Student: The target is a DinB-like domain-containing protein: MPTAAVPPLPAEDHVCRTCGLDFAALSVEDAAALVAAVPQRARAVVEGRPDADLRRRPDPGTWSAAEYLCHLRDVHVTTTIRLHRARTEELPVVEPMLNDLRARRFRYADCDVPAVLGELAAAVAGVADELRRVGPDGWERQVTRLPGEERTVRWLLRNAAHEGRHHLADVERGLRAARPPAARG

The starting minibinder is: MISYSEVVDFVLINPDGLSIAQKILKNYISGSEAEEIVKKIRDKSQKMTQDELDKFADEVEEKLRKKVKKYPDLKSIKKLIVLTLLVADELIS

The predicted pose of the binder on its target:
Amino acid sequence: MPTAAVPPLPAEDHVCRTCGLDFAALSVEDAAALVAAVPQRARAVVEGRPDADLRRRPDPGTWSAAEYLCHLRDVHVTTTIRLHRARTEELPVVEPMLNDLRARRFRYADCDVPAVLGELAAAVAGVADELRRVGPDGWERQVTRLPGEERTVRWLLRNAAHEGRHHLADVERGLRAARPPAARG
Amino acid sequence: MISYSEVVDFVLINPDGLSIAQKILKNYISGSEAEEIVKKIRDKSQKMTQDELDKFADEVEEKLRKKVKKYPDLKSIKKLIVLTLLVADELIS
């Protein structure tokens, strides 16, 4: 019987075994820089690729580039909102992303990729705006999902940085393995 | 044009949708009542599988459509958000 529950949140000191990112070693300055680079990296990953390649799933269980781009846009929209709520509310309750359900109901596979890239850039700018409002004591403020799943503002930023780095690398590899970028001519 | 599925998806599926909808509901009922309704919906939905939540959202949308058909003045974004919470609360009670 498949579990109904969303997976546990990565810990404050999470180490990703796939991409090697170590949350505890990632300064807020370096995390912010990783997030800020996402729009440029996303555009570079898709540049020169036919729309059909961007929509092709590498296998049935792995999202296409287009689906991952929608996910990354939504991660950064969500991070912007959660940074704001952590600053303005006391221990606000957050809801899970529900990744596969969201991809299905919001029809990620049918997205307009240029529009999503613009939306991602705007969402990343939103994160940057909220980060500028985090005062010296603000980094310790928390959100909660469930008892025992309290996470700091630091974690919100580190988690967003991880999402971008991890999934853009996976998208890039999937596109290279399936078909090389379109050549000139 | 207002899409019922988009309003339902915003409230029940989108992250922080319940929290945003709660703020709107407070314009119509007391803050403690709004908090209790949203907490009940959140607690129940957290125990659902994604397939169960998918079906629940469809049930909420169907009932929302019926209410607006009967009372067309309810077709505004804020009222549909409020109704989505009230229908969801009714269905899980």
């Amino acid at each position: 019987m498949p579990t109904a529950a969303v997976p546990p949140l990565p810990a404050e000191d999470h180490v990703c075994r796939t991409c090697g990112l170590d949350f505890a070693a990632l300064s807020v300055e370096d995390a912010a820089a990783l997030v800020a680079a996402v729009p440029q990296r996303a555009r570079a990953v898709v540049e020169g690729r036919p729309d059909a390649d961007l929509r092709r799933r590498p296998d049935p269980g792995t999202w296409s580039a287009a689906e991952y781009l929608c996910h990354l846009r939504d991660v950064h929209v969500t991070t912007t909102i959660r940074l704001h709520r952590a600053r303005t509310e006391e221990l606000p309750v957050v809801e899970p992303m529900l990744n596969d359900l969201r991809a299905r109901r919001f029809r990620y596979a049918d997205c307009d990729v240029p529009a999503v890239l613009g939306e991602l850039a705007a969402a990343v700018a939103g994160v940057a705006d909220e980060l500028r409002r985090v005062g010296p004591d603000g980094w310790e403020r928390q959100v909660t999902r469930l008892p025992g799943e309290e996470r700091t503002v630091r974690w919100l930023l580190r988690n967003a940085a991880h999402e971008g780095r991890h999934h853009l690398a996976d998208v890039e590899r999937g596109l290279r393995a399936a078909r090389p970028p379109a050549a000139r001519g | 044009m207002i899409s019922y599925s988009e309003v339902v998806d915003f409230v029940l599926i989108n992250p922080d949708g319940l929290s945003i909808a709660q703020k709107i509901l407070k314009n119509y009922i007391s803050g403690s009542e709004a908090e209790e309704i949203v907490k009940k919906i959140r607690d129940k939905s957290q125990k659902m599988t994604q397939d169960e939540l998918d079906k629940f959202a469809d049930e909420v949308e169907e009932k929302l459509r019926k209410k607006v058909k009967k009372y067309p003045d309810l077709k505004s974004i804020k009222k549909l958000i409020v109704l989505t919470l009230l229908v969801a609360d009714e269905l899980i009670s």

Tutor: All structures and binding effects discussed here are computed predictions, not measurements.

Student: What does Gln46Ser/Ala88Glu do to the binder?

Tutor: It is predicted to be severely damaging. Binder Gln46 only grazes target Arg145 and Leu146, and Ala88 in helix 5 makes no lasting contact, so the contacts don't explain why the variant has no reliable pose. The starting design remains the current lead.

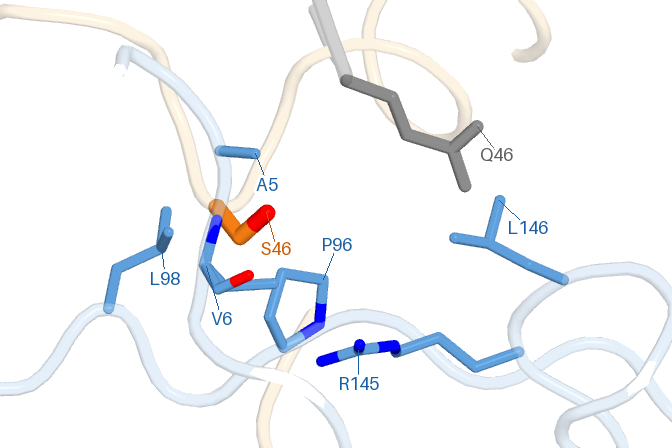
Gln46Ser overlaid on the earlier pose, with the old side chain gray, the new one orange and target residues, including Arg145 and Leu146, blue. In every panel, a dashed line is a polar contact in that particular model; the discussion ignores those that don't recur across predictions.

Student: What about Pro15Gly/Gln50Lys?

Tutor: This pair is also predicted to be very damaging. The binder's loop residue Pro15 rests against target Thr78 and Met97, while Gln50 in helix 4 meets target Leu98 and Leu101. No dependable complex emerges. Glycine may loosen the loop, or lysine may suit this arginine-rich surface poorly.

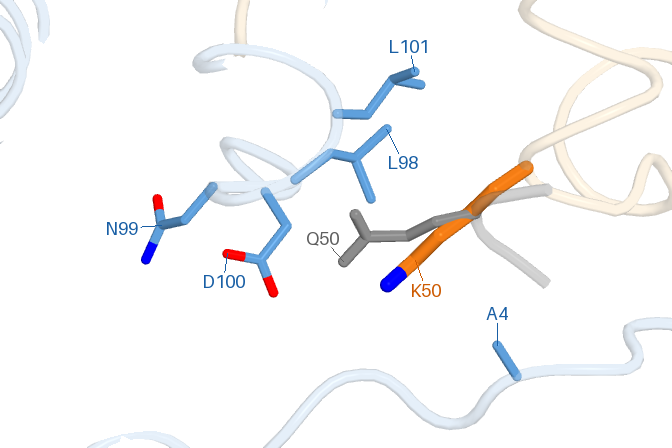
Gln50Lys beside target Leu98 and Leu101.

Student: And Asp9Tyr?

Tutor: It is predicted to be severely damaging. Asp9 in binder helix 1 lies against target Arg105 and Phe106, forming a salt bridge with the arginine. Tyrosine removes the charge and may be too bulky, leaving no convincing pose.

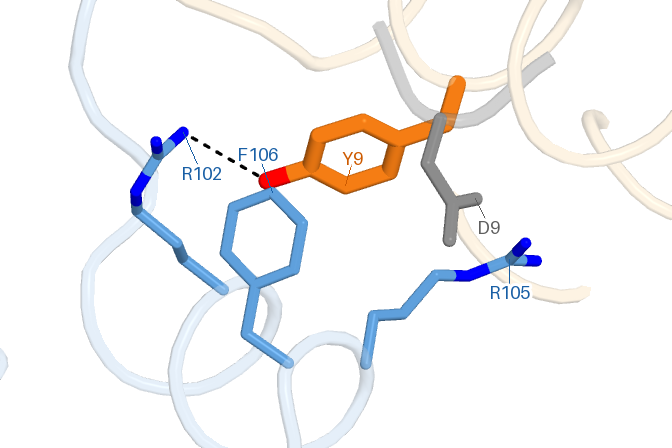
Asp9Tyr near target Arg102, Arg105 and Phe106.

Student: How does Asp9Asn/Leu53Val fare?

Tutor: It is predicted to be advantageous and becomes the current lead. Binder Asn9 replaces the salt bridge with hydrogen bonds to the side chain and backbone of target Arg105, suggesting that charge is dispensable here. In helix 4, Val53 touches target Leu98 and Leu101, where leucine meets only Leu101. Either edit could supply the gain.

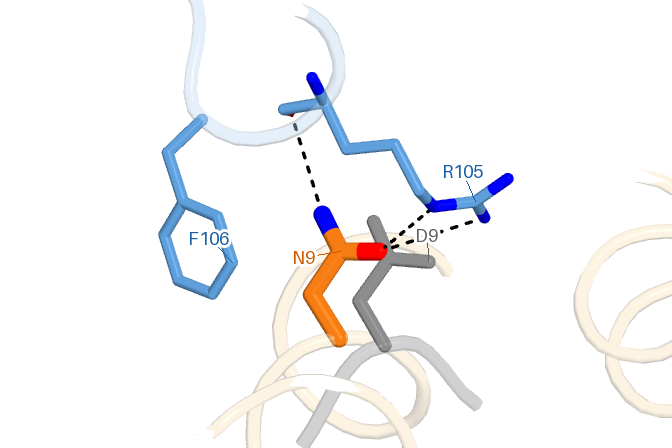
Asp9Asn beside target Arg105 and Phe106.

Student: What happens with Asn14Thr/Ser19Asp?

Tutor: The variant is predicted to be damaging. Binder Asn14 hydrogen-bonds to target Arg102, which threonine only brushes. In helix 2, Asp19 turns serine's hydrogen bond with target Arg85 into a salt bridge, so an added charge pair doesn't guarantee improvement.

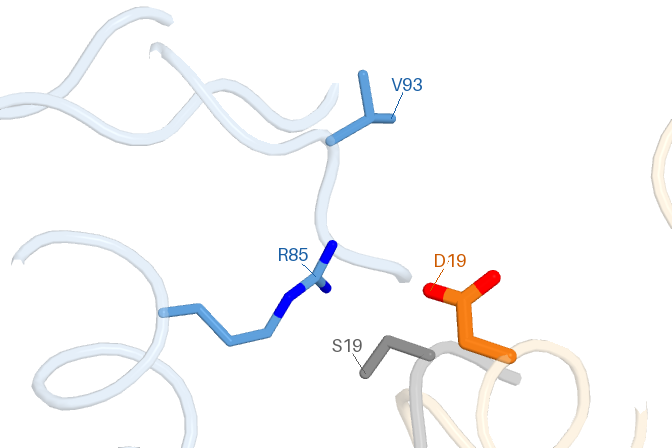
Ser19Asp near target Arg85 and Val93.

Student: And Pro15Glu?

Tutor: That edit is predicted to be highly damaging. Binder Pro15 nestles against target Thr78, Met97 and Arg102, and with glutamate the binder cannot be placed reliably. Together with the glycine variant, this suggests that the loop needs proline's rigid, nonpolar ring.

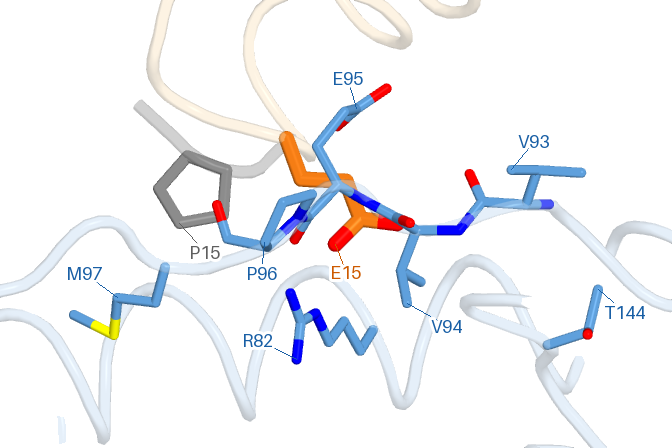
Pro15Glu overlaid on the earlier pose, near target Glu95, Pro96 and Met97.

Student: What does Gln50Glu do?

Tutor: It is predicted to be advantageous and joins the current lead. Like glutamine, binder Glu50 lies against target Leu98 and Leu101 and hydrogen-bonds to the Leu101 backbone. A carboxylate may accept that bond more strongly. The gain comes despite the nearby negative charge of target Asp100 and a lost contact between binder Pro15 and target Arg102.

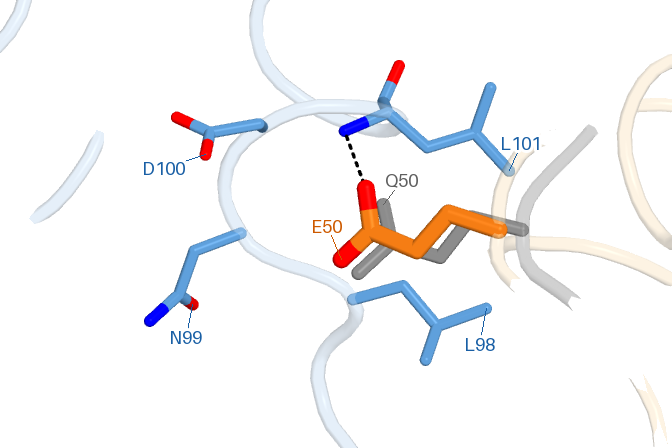
Gln50Glu beside target Leu98, Asp100 and Leu101.

Student: How about Glu50Phe/Asp54Glu?

Tutor: Together they are predicted to be severely damaging, with no trustworthy pose. Phenylalanine's side chain cannot make Glu50's hydrogen bond. Asp54 in binder helix 4 forms salt bridges with target Arg104 and Arg105, and the longer glutamate may misplace that charge.

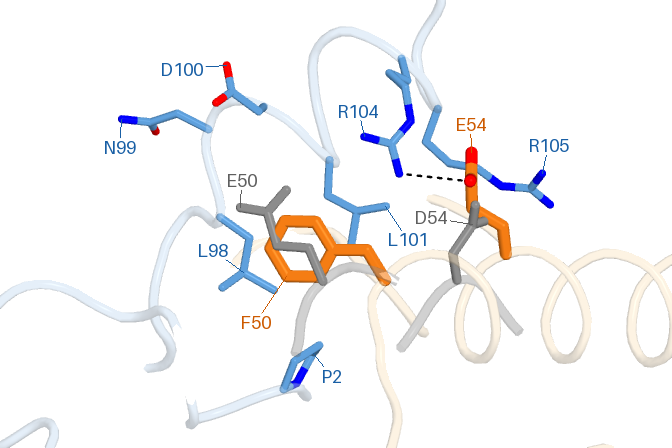
Glu50Phe/Asp54Glu near target Leu101, Arg104 and Arg105.

Student: And Ile13Gln/Asp16Tyr?

Tutor: This is predicted to be very damaging too. Ile13 in binder helix 1 covers target Leu101, Arg105 and Phe106, while the loop's Asp16 pairs with target Arg82 and Arg85. Losing either hydrophobic packing or negative charge could explain the uncertain placement.

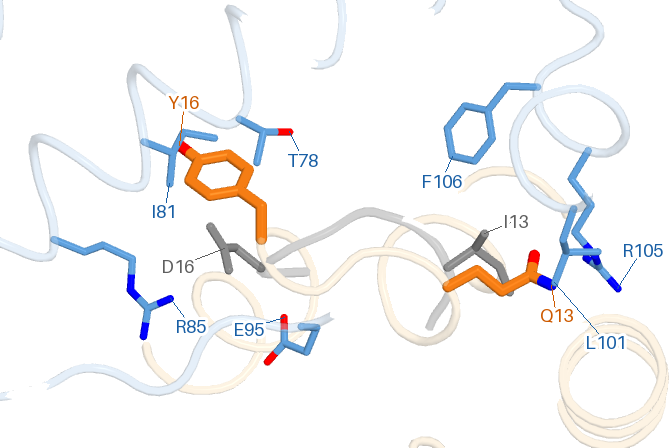
Ile13Gln/Asp16Tyr overlaid on the earlier pose, near target Arg85, Leu101 and Phe106.

Student: What comes of Asp16Glu/Glu50Lys?

Tutor: It is predicted to be severely damaging, and no clear binding mode remains. Binder Glu16 keeps the charge but may overreach target Arg82 and Arg85. Lysine's side chain cannot accept a hydrogen bond from the target's Leu101 backbone. Their effects can't be separated.

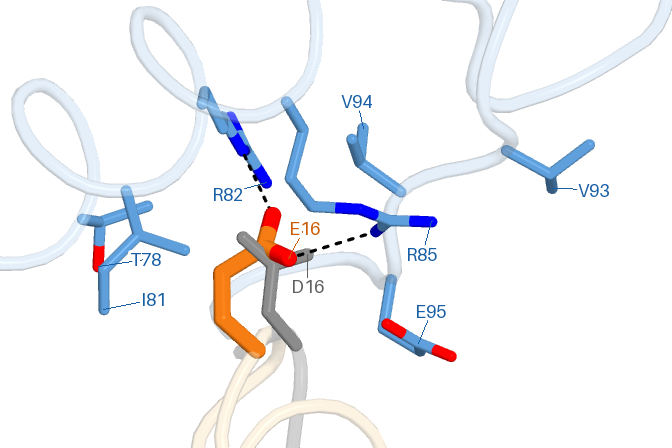
Asp16Glu near target Arg82, Arg85 and Glu95.

Student: What about Asn14Asp/Glu50Tyr?

Tutor: The pair is predicted to be tolerated, faring about the same, so the current lead stays. Binder Asp14 converts a hydrogen bond with target Arg102 into a salt bridge. Tyr50 keeps the leucine contacts and avoids repelling target Asp100, but gives up the backbone hydrogen bond. Binder Asp16 also loses its bridge to target Arg85. Gains and losses may cancel.

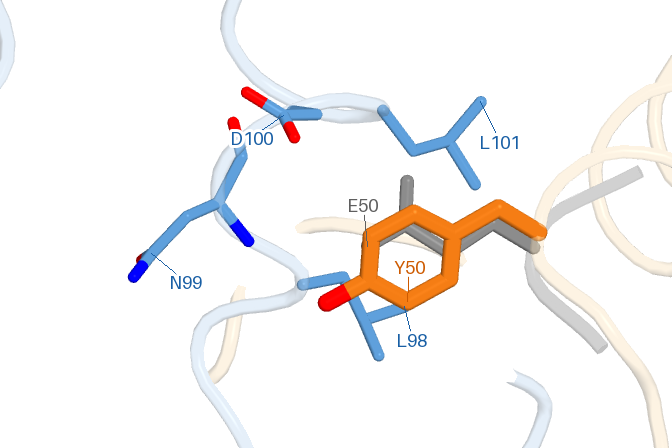
Glu50Tyr beside target Leu98, Asp100 and Leu101.

Student: And Ile20Glu/Asp54Asn?

Tutor: This variant is predicted to be damaging. Binder position 20 makes no persistent contact either way. Asn54 offers target Arg105 a hydrogen bond in place of the bridges to Arg104 and Arg105, a plausible cost. Bridges from binder Asp16 to target Arg82 and binder Lys23 to target Glu89 also disappear.

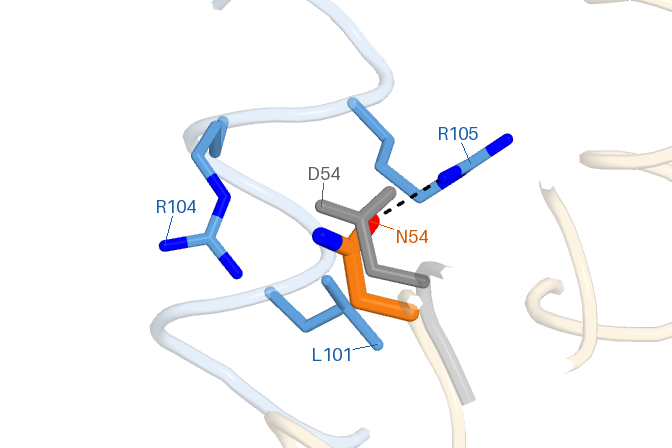
Asp54Asn beside target Leu101, Arg104 and Arg105.

Student: How does Arg42His/Asp54Leu do?

Tutor: It is predicted to be highly damaging, without a credible pose. Arg42 in binder helix 3 touches target Val93 and pairs with Glu95. Histidine is shorter and mostly neutral, and leucine cannot replace Asp54's charge, so salt bridges probably suffer at both sites.

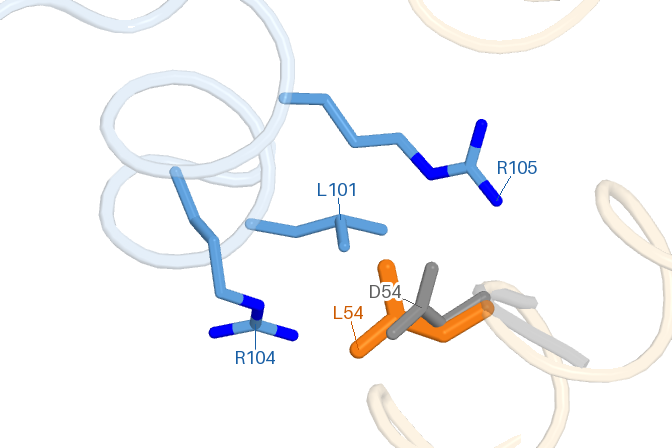
Asp54Leu overlaid on the earlier pose, near target Leu101, Arg104 and Arg105.

Student: What about Glu50Asp?

Tutor: The edit is predicted to be damaging. Binder Asp50 still touches target Leu101 but loses the backbone hydrogen bond and the Leu98 contact, and binder Ile13 parts from Leu101. With the charge unchanged, reach appears to matter.

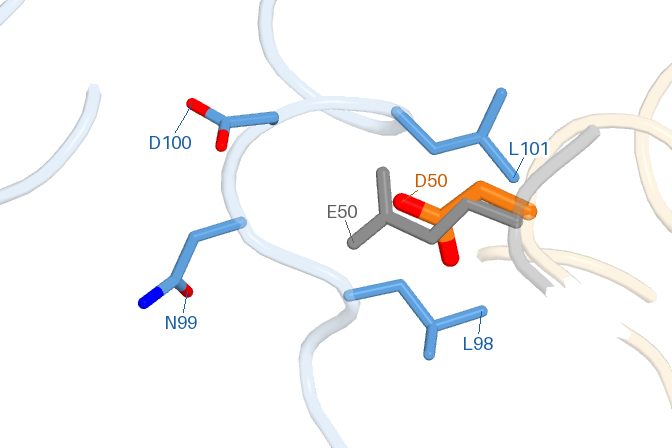
Glu50Asp beside target Leu98 and Leu101.

Student: And Gly17Ala/Glu50Asp?

Tutor: That combination is predicted to be severely damaging. Asp50 shows the same losses, and Ala17 in binder helix 2 lacks glycine's faint contact with target Glu95. The pose shifts, separating binder Ser19 from target Arg85 and binder Arg42 from target Val93. Since Glu50Asp alone costs less, alanine probably adds harm, perhaps by straining the backbone beside the loop.

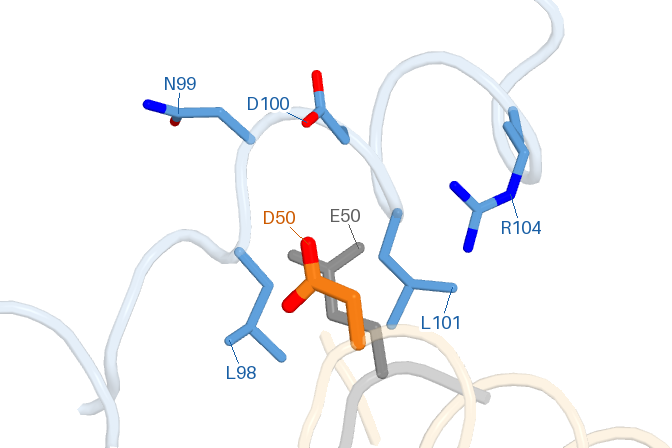
Glu50Asp near target Leu98, Leu101 and Arg104.

Student: What happens with Ser45Lys/Lys47Glu?

Tutor: This pair is predicted to be advantageous and is carried into the current lead. Neither original residue in binder helix 3 holds a target contact. Lys45 now bridges to target Glu95, taking over from binder Arg42, and the backbone of binder Leu18 gains a hydrogen bond to the same glutamate. Glu47 stays off the interface, though an indirect contribution can't be excluded.

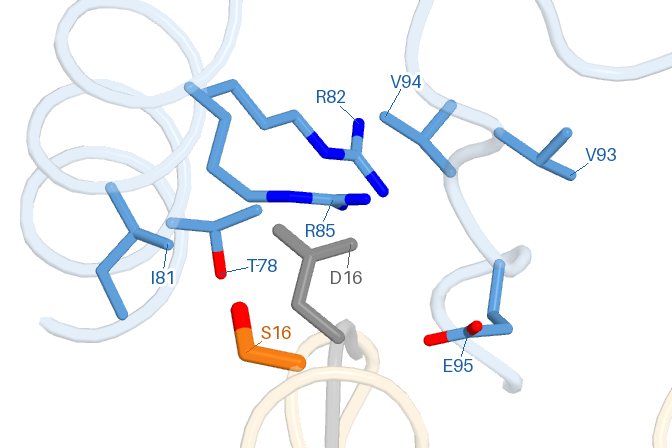
Asp16Ser near target Arg82, Arg85 and Glu95.

Student: And Asp16Ser/Asp54Tyr, the variant that comes just before Ser45Lys/Lys47Glu?

Tutor: Against the lead without those helix 3 edits, it is predicted to be very damaging and is not kept. It removes the binder acids that pair with target Arg82, Arg85, Arg104 and Arg105, which may explain why no reliable complex forms.

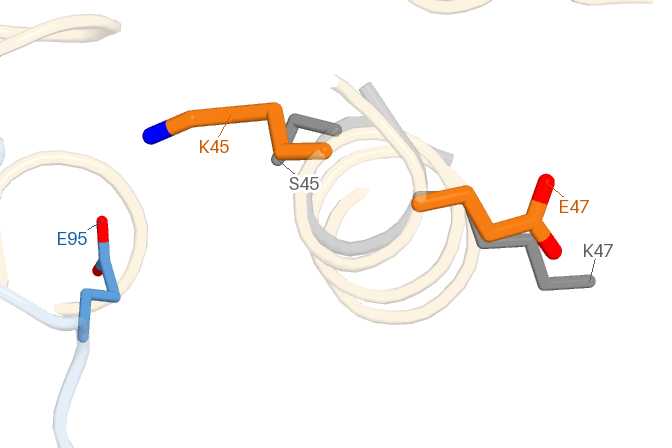
Ser45Lys/Lys47Glu with target Glu95.

Student: What does Lys45Arg/Asp54Ile do?

Tutor: It is predicted to be severely damaging, leaving the pose unresolved. Arginine could in principle still pair with target Glu95, whereas isoleucine cannot bridge to target Arg104 and Arg105. Losing binder Asp54 is the likelier cause, though it isn't isolated.

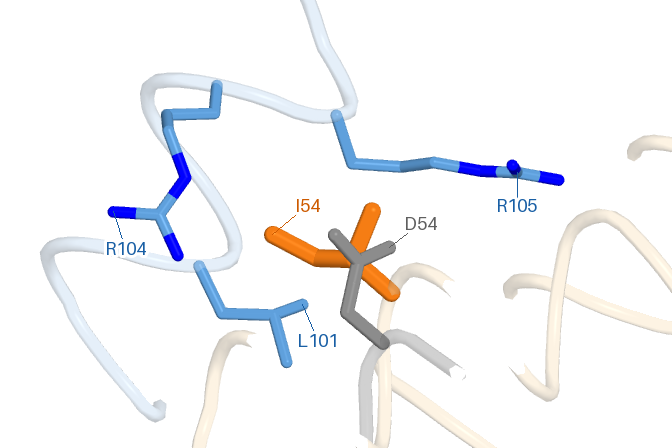
Asp54Ile beside target Leu101, Arg104 and Arg105.

Student: Which design is best overall?

Tutor: Asp9Asn/Ser45Lys/Lys47Glu/Gln50Glu/Leu53Val, predicted to be far better than the start: MISYSEVVNFVLINPDGLSIAQKILKNYISGSEAEEIVKKIRDKKQEMTEDEVDKFADEVEEKLRKKVKKYPDLKSIKKLIVLTLLVADELIS

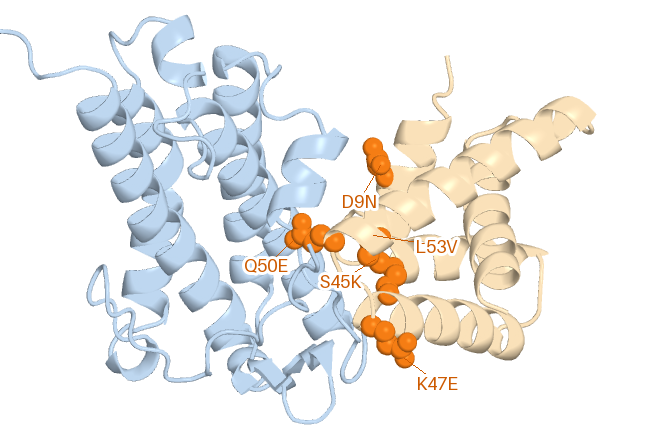
The final complex, with the target pale blue, the binder pale orange and side chains that differ from the start as orange spheres.

Student: What does this target want from a binder?

Tutor: The predictions favor nonpolar packing surrounded by well-placed charges. Binder Ile13 and Val53 cover the target's Leu98, Leu101 and Phe106 patch, and Pro15 sits against target Thr78 and Met97. Short acids at binder positions 16 and 54 engage the target's arginines, while Lys23 and Lys45 meet target Glu89 and Glu95. A small polar residue at binder position 9 and a glutamate at 50 hydrogen-bond to the target backbone.

They disfavor tyrosine at binder position 9, aspartate at 50, and replacing Pro15 or, probably, Gly17. Every variant altering Asp16 or Asp54 also fares worse, even with glutamate, although each carries a second edit that could share the blame.